The target is [ribosomal protein bS18]-alanine N-acetyltransferase from Alphaproteobacteria.

Target sequence: MKLAEPADAALLAAIHAASFAPLERWSDASFSELLGMNGTQALVSGEEGFVMLRLTGDEAEIITLAVRPDFRRAGLGRALMEAAMRVAAIQGGAVMFLEVAEGNEAARRLYASLGFEEVGRRKNYYPDGQAARVLRFPLVGEG

Starting minibinder: RRRYYDEEIDYSKYYALAAEALEALLAQNPDDDDDYRYRLFPLFPDGDYVYVLAEFYEGDSVFAARIRINIDDNSYRIYGPAEER

Predicted complex (target, then binder):
Amino acid sequence: MKLAEPADAALLAAIHAASFAPLERWSDASFSELLGMNGTQALVSGEEGFVMLRLTGDEAEIITLAVRPDFRRAGLGRALMEAAMRVAAIQGGAVMFLEVAEGNEAARRLYASLGFEEVGRRKNYYPDGQAARVLRFPLVGEG
Amino acid sequence: RRRYYDEEIDYSKYYALAAEALEALLAQNPDDDDDYRYRLFPLFPDGDYVYVLAEFYEGDSVFAARIRINIDDNSYRIYGPAEER
């Protein structure tokens, strides 16, 4: 895996477009904006997947996780998440949060297997009105 | 125990505020057609703020901005668009 550079915005957009339904896809311009955010970084595995995270203070958050639609293995999604969790912990993160659509069963199973616990819910989080579950993972033991 | 999961946040009002903010920005170059093309996406909240990612279109070009909305008073600020390098 490698750390994405600003020039990788098009690569991230291509992976994202292959991974999400048309109305959920983010553009090159969006990834350029996101990569410019303070504390934001992305870990990329070839052209197959990436994870984008933001670390602000001691709190990390997953902005998006994308794996190509020929999901040949849940192993890449897990490997990307484990890498993001390690990077966040090394950089001083104490806790990681993420949001996942209530209807995204595959992602919810992945996050549960990694030890994420549900701590909240957001109504109408997505533009289509679907709620999100808020999940949390402690990056340090007794933090 | 973080404020944003101890507090039920309904994002529908934030999409309305973000749309208003973006439409005001885009109206700086008005034409006779009020049909602005844009798409809004949620971003993870940060402290006292909610963020909305906006994509908007001008001819064949796509631009992106972030709209930051204060949870307590609904004031907002637009960041971007960033130019590609």

All structures and binding effects described here are computed predictions, and none has been measured.

What does S12R+F41L do to the starting binder? It is predicted to boost binding. On the first helix, R12 rests against target N124, which serine only grazed. On the first strand, L41 keeps phenylalanine's contact with target W26 but gives up target E24. Either replacement could be responsible, and both are carried forward as the parent for the next mutant.

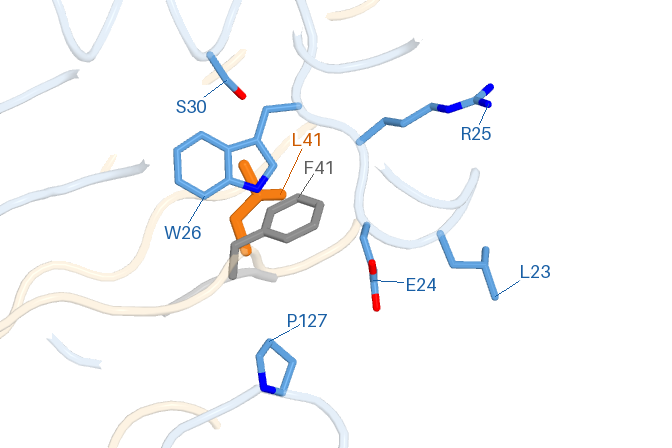
F41L near target E24 and W26, with the old side chain gray, the new one orange and target residues blue. The close-ups each come from a single predicted structure, whose polar contacts are dashed; the text counts only contacts that most of the models share.

How does Y4R+E7T compare with that parent? Predicted binding is about the same, so the parent stays. In the binder's opening loop, R4 trades tyrosine's hydrogen bond to target E59 for salt bridges with target E59 and E61, while T7 meets target R121. However, R4 also sits near the positive target R122, and repulsion may offset the attraction.

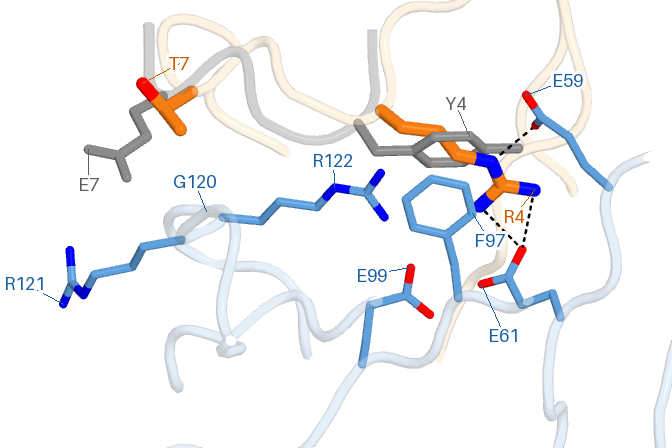
Y4R and E7T with target E59, E61, R121 and R122.

What happens with L41P+F44M+Y79L? This mutant is a far poorer predicted binder and is dropped. P41 still touches target W26, but proline lacks a backbone NH and may distort the strand. M44 retains target L34 while losing M37 and I63, and L79 gives up a faint contact with target E33. Binder R39 also loses its hydrogen bond to target L23.

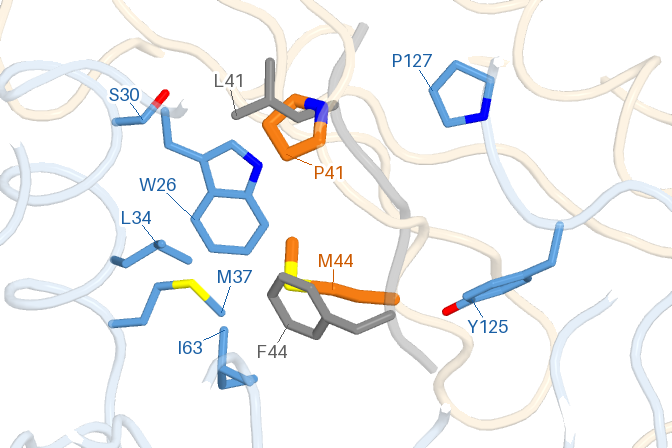
F44M and L41P among target W26, L34, M37 and I63.

How does Y11W+Y15D+L53W fare? The calculation strongly disfavors it. The parent's helix tyrosines lie along the target loop from R122 to P127. W11 keeps the packing there but loses hydrogen bonds to target R122 and K123, and the short, charged D15 leaves target Y125 and Y126. W53 reaches target E33, L34 and M37, yet the damage along the loop plausibly outweighs any gain.

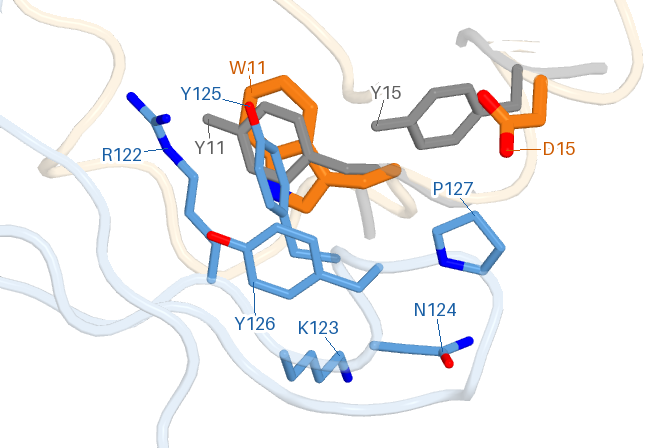
Y11W and Y15D beside the target stretch from R122 to P127.

What is the effect of P42F+F44T+L53I? The calculation finds little difference, and the parent is kept. F42 leaves target Y126 and P127 for L34 and I63, hydrophobic residues that binder F44 used to cover. The smaller T44 hydrogen-bonds to target E61 instead, and I53 keeps target L34. The ring at binder position 42 may be filling the space vacated at 44.

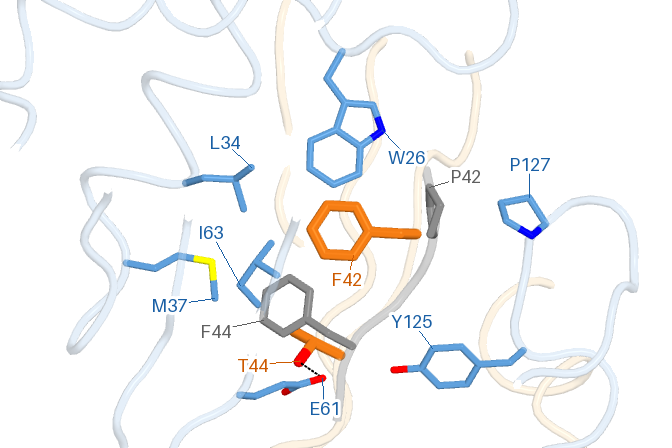
P42F and F44T near target W26, L34, E61 and I63.

Where does D10S+R12Y+F44W leave the binder? It is predicted to bind much more weakly. S10 and Y12 both maintain contact with target N124, so there is no obvious fault there. W44 touches target L34 and M37 but no longer I63, and binder Y51 loses target M37. Tryptophan may be too bulky for this hydrophobic patch, although its effect is not isolated.

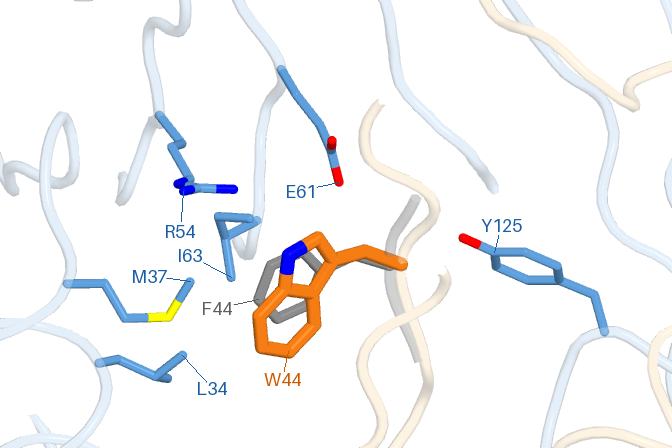
F44W with target L34, M37 and I63.

What follows from D10F+P42M? The pair is predicted to diminish binding sharply. Phenylalanine cannot reproduce aspartate's hydrogen bond to target N124 and finds no lasting partner. M42 exchanges target Y126 and P127 for I63. Binder Y11 also loses its backbone hydrogen bond with target K123, suggesting that the grip on this whole target loop has loosened.

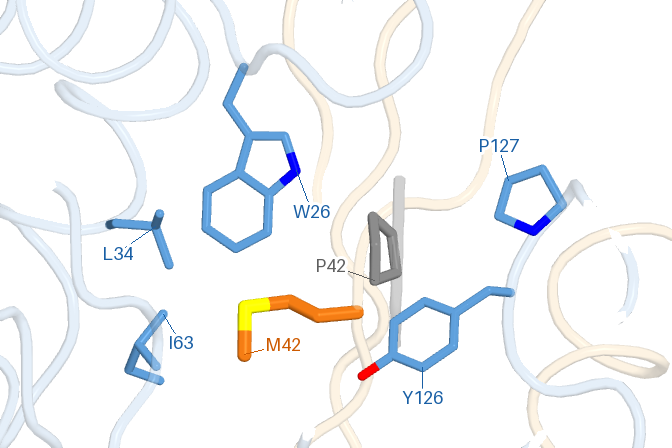
P42M among target W26, I63, Y126 and P127.

What about Y5F+R66A? Predicted binding hardly moves, and neither replacement is kept. F5 settles against the hydrophobic target residues F97 and V119, where the parent's tyrosine has no stable contact. On the fourth strand, A66 still touches target E33 but forfeits arginine's salt bridge to it and the contact with target M37. A gain and a loss may be cancelling.

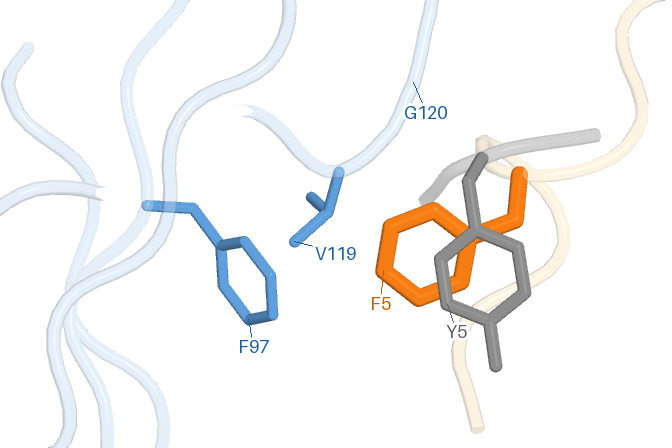
Y5F beside target F97 and V119.

How does the calculation judge Y4L+E7R+Y15E? It disfavors the mutant. L4 loses tyrosine's hydrogen bonds to target E59 and R122, though the backbone of R7 now bonds to the latter. E15 abandons target Y125, Y126 and P127 altogether. As with aspartate earlier, an acidic side chain seems a poor substitute for a broad ring against these aromatic and proline residues.

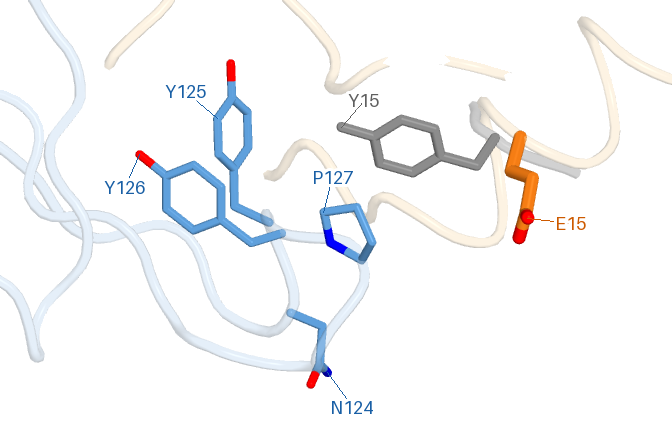
Y15E facing target Y125, Y126 and P127.

What comes of L53M+A64Q? The result is a much poorer predicted binder. Both strand positions face the target helix spanning A29 to L34. M53 shifts from target L34 to E33, and the longer Q64 also reaches that glutamate. Binder F44 loses target L34 too, and binder Y51 loses target M37. Longer side chains here may hold the sheet away from the hydrophobic patch.

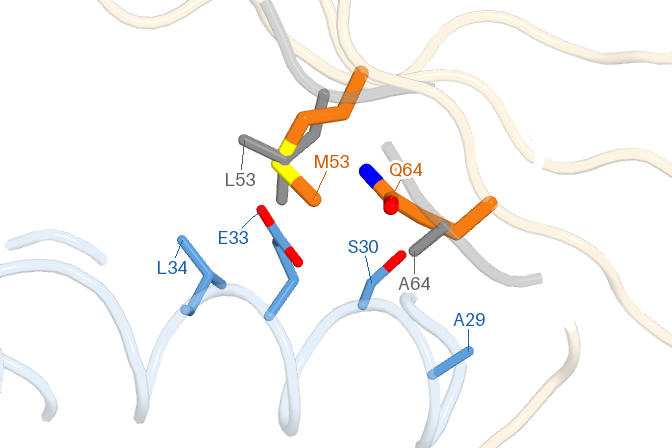
L53M and A64Q against target A29, S30, E33 and L34.

What does L43P+F44I+A82G change? This mutant is predicted to bind more tightly and becomes the parent. P43 preserves leucine's packing and backbone hydrogen bond with target Y125, and may stiffen the binder loop in a useful shape. The more compact I44 keeps target M37 and I63, while binder P42 gains target Y125. Position 82 has no consistent target contact before or after. The credit cannot be divided among the replacements.

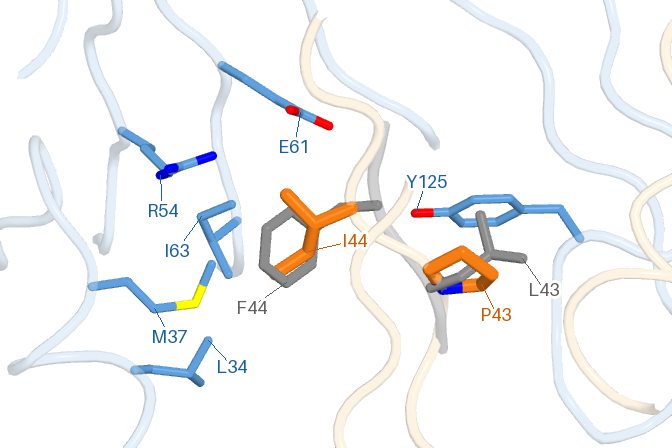
F44I and L43P with target M37, I63 and Y125.

How does R12I+R39L+P42F measure up to the new parent? It is predicted to diminish binding greatly. I12 still meets target N124, but L39 cannot donate arginine's hydrogen bonds to the backbone of target L23 and R25. F42 again turns toward target L34 and I63, leaving Y125, Y126 and P127. P42F was tolerated alongside T44, so the cost may arise from its different neighbors or from the lost bonds at position 39.

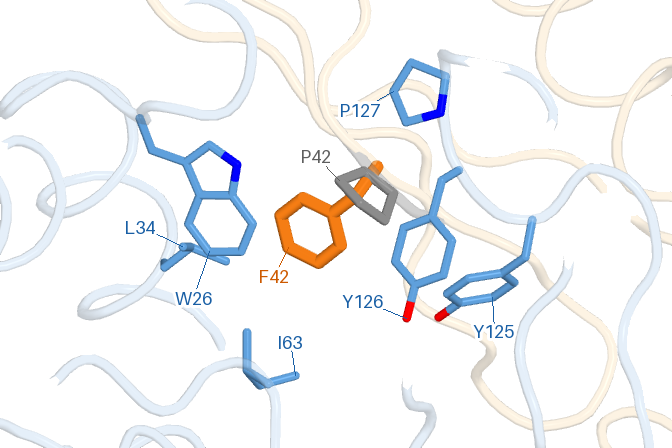
P42F among target W26, L34, I63, Y125 and Y126.

What is the outcome of Y5F+P45I? Predicted binding is essentially level, and the parent stands. F5 adds target V134 to the F97 and V119 contacts that tyrosine makes in this parent. I45 leans against target R122, which proline only brushed, while binder P42 loses target Y125. Extra contacts do not necessarily make a better design.

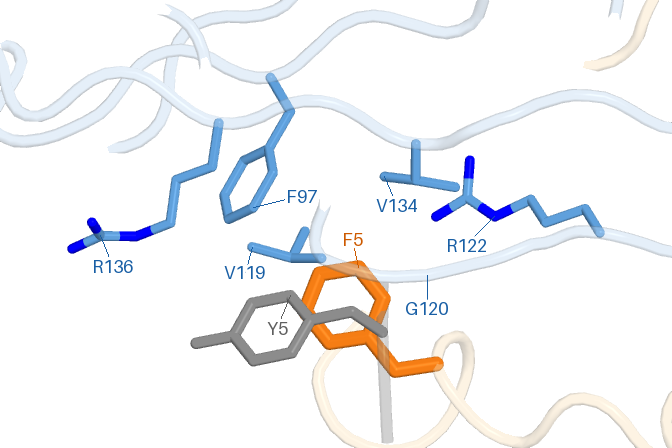
Y5F near target F97, V119 and V134.

And R1S+Y5F+R39K? The calculation favors this mutant, which takes over as parent. S1 gives up a marginal contact with target E59, and F5 lies against target V119 and V134. K39 remains a positively charged donor, keeping the hydrogen bond to the backbone of target R25 but not L23. These contacts do not readily explain the gain, and Y5F has also appeared in neutral mutants.

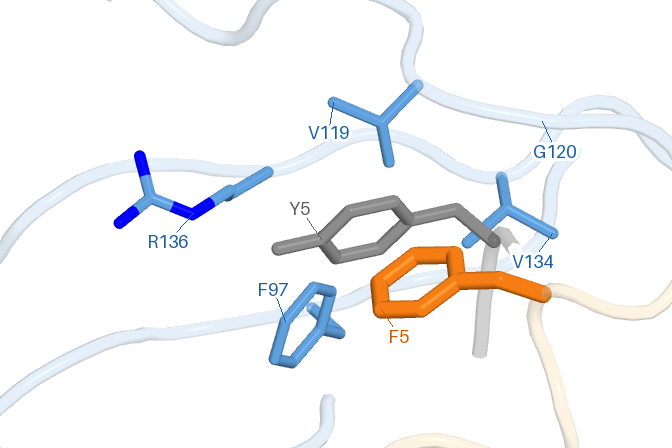
Y5F with target F97, V119 and V134.

What does the calculation make of E8A+P45L+N70H? It sees no appreciable change, so the parent remains. A8 only skims target K123, and position 70 has no lasting target partner as asparagine or histidine. L45 rests against target R122 just as proline does in this parent, which suggests that the position accepts several nonpolar side chains.

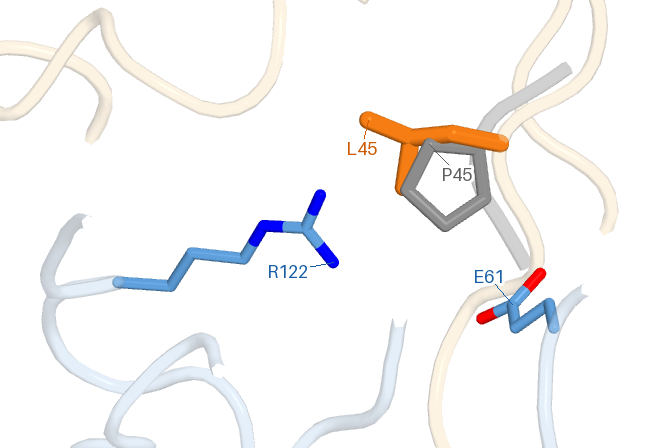
P45L beside target E61 and R122.

How does Y4R+A24E+F63I turn out? It is predicted to bind more weakly. R4 forms no salt bridges this time, E24 makes no stable target contact, and I63 of the binder grazes target A29 as phenylalanine did. Elsewhere, binder D10 loses its packing with target N124, and binder E55 with target W26. The replaced residues' own contacts explain little, so an effect on the binder's fold or pose is possible.

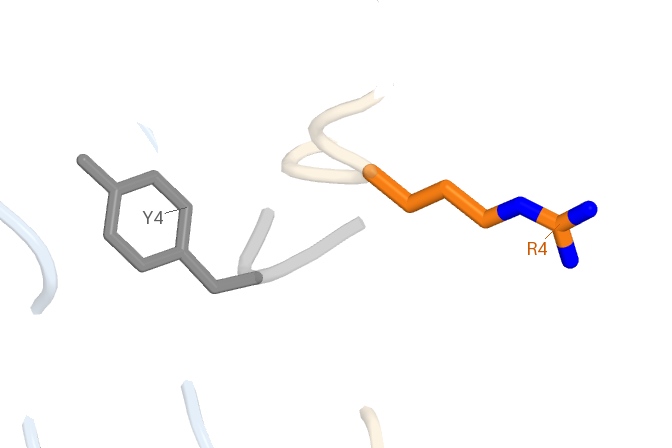
Y4R, with the old binder laid onto the new pose and no target residue close enough to be drawn.

What results from P45Q+R66V? This pair gives a poorer predicted binder. Q45 hydrogen-bonds to target R122, but V66 loses the salt bridge with target E33 and the contact with target M37. Binder L53 and P42 also slip from target E33 and Y125, respectively. The lost bridge may contribute, although the mutant containing R66A held level without it.

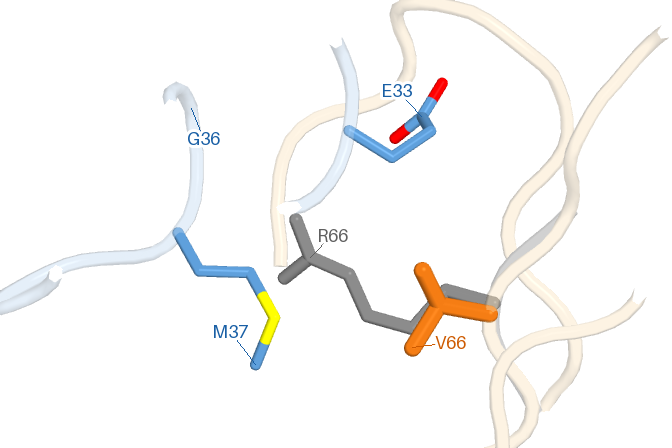
R66V near target E33 and M37.

Where does Y4R+P45L+R85D land? Predicted binding is much as before, and the parent is retained. R4 again pairs with target E59 and E61 while sitting close to the like charge of target R122. L45 makes only glancing contacts, and D85 loses the terminal arginine's salt bridge with target E33. New and lost charge pairs may roughly balance.

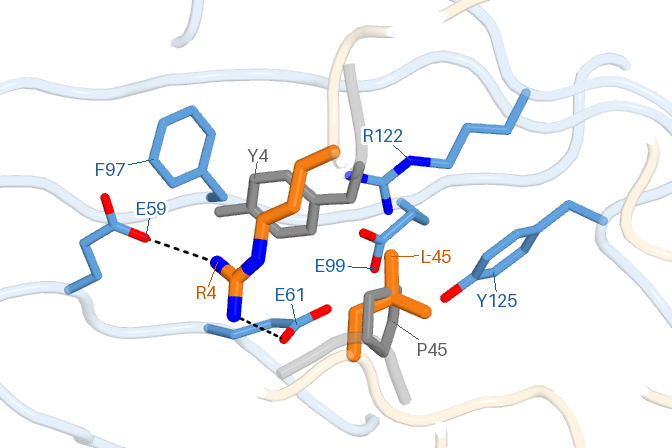
Y4R and P45L with target E59, E61 and R122.

The best design overall is therefore R1S+Y5F+S12R+R39K+F41L+L43P+F44I+A82G, a far better predicted binder than the starting sequence, with a confidently modelled interface.

Final sequence: SRRYFDEEIDYRKYYALAAEALEALLAQNPDDDDDYRYKLLPPIPDGDYVYVLAEFYEGDSVFAARIRINIDDNSYRIYGPGEER

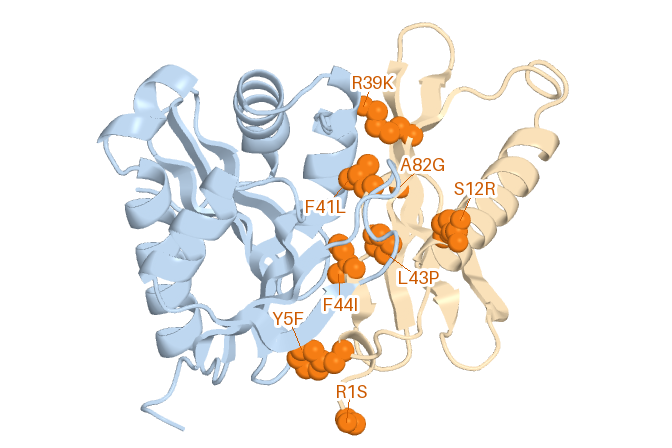
The final complex, with the target pale blue, the binder pale orange and side chains that differ from the start as orange spheres.

The predictions favor a binder that holds the target loop from R122 to P127. That means a hydrogen-bonding residue at binder position 10 for target N124, tyrosines at 11 and 15, and prolines at 42 and 43 against target Y125, with arginine at 12 also meeting N124. They also favor moderately sized hydrophobic side chains: binder L41 against target W26, I44 against target M37 and I63, and L53 against target L34, with a small alanine at 64. Around these, binder F5 covers target V119 and V134, and a positive donor at 39 reaches the backbone of target R25. Binder E55 hydrogen-bonds to target S27 and S30, while binder R2, D46 and R66 pair with target E59, R54 and E33, respectively.

Since replacements always came in groups, the warnings are inferences. The predictions argue against acidic residues at binder position 15, hydrophobic ones at 10 or 39, proline at 41, and long or bulky side chains at 44, 53 and 64. Arginine at 4 brings no predicted benefit in the combinations tried, even when it forms salt bridges.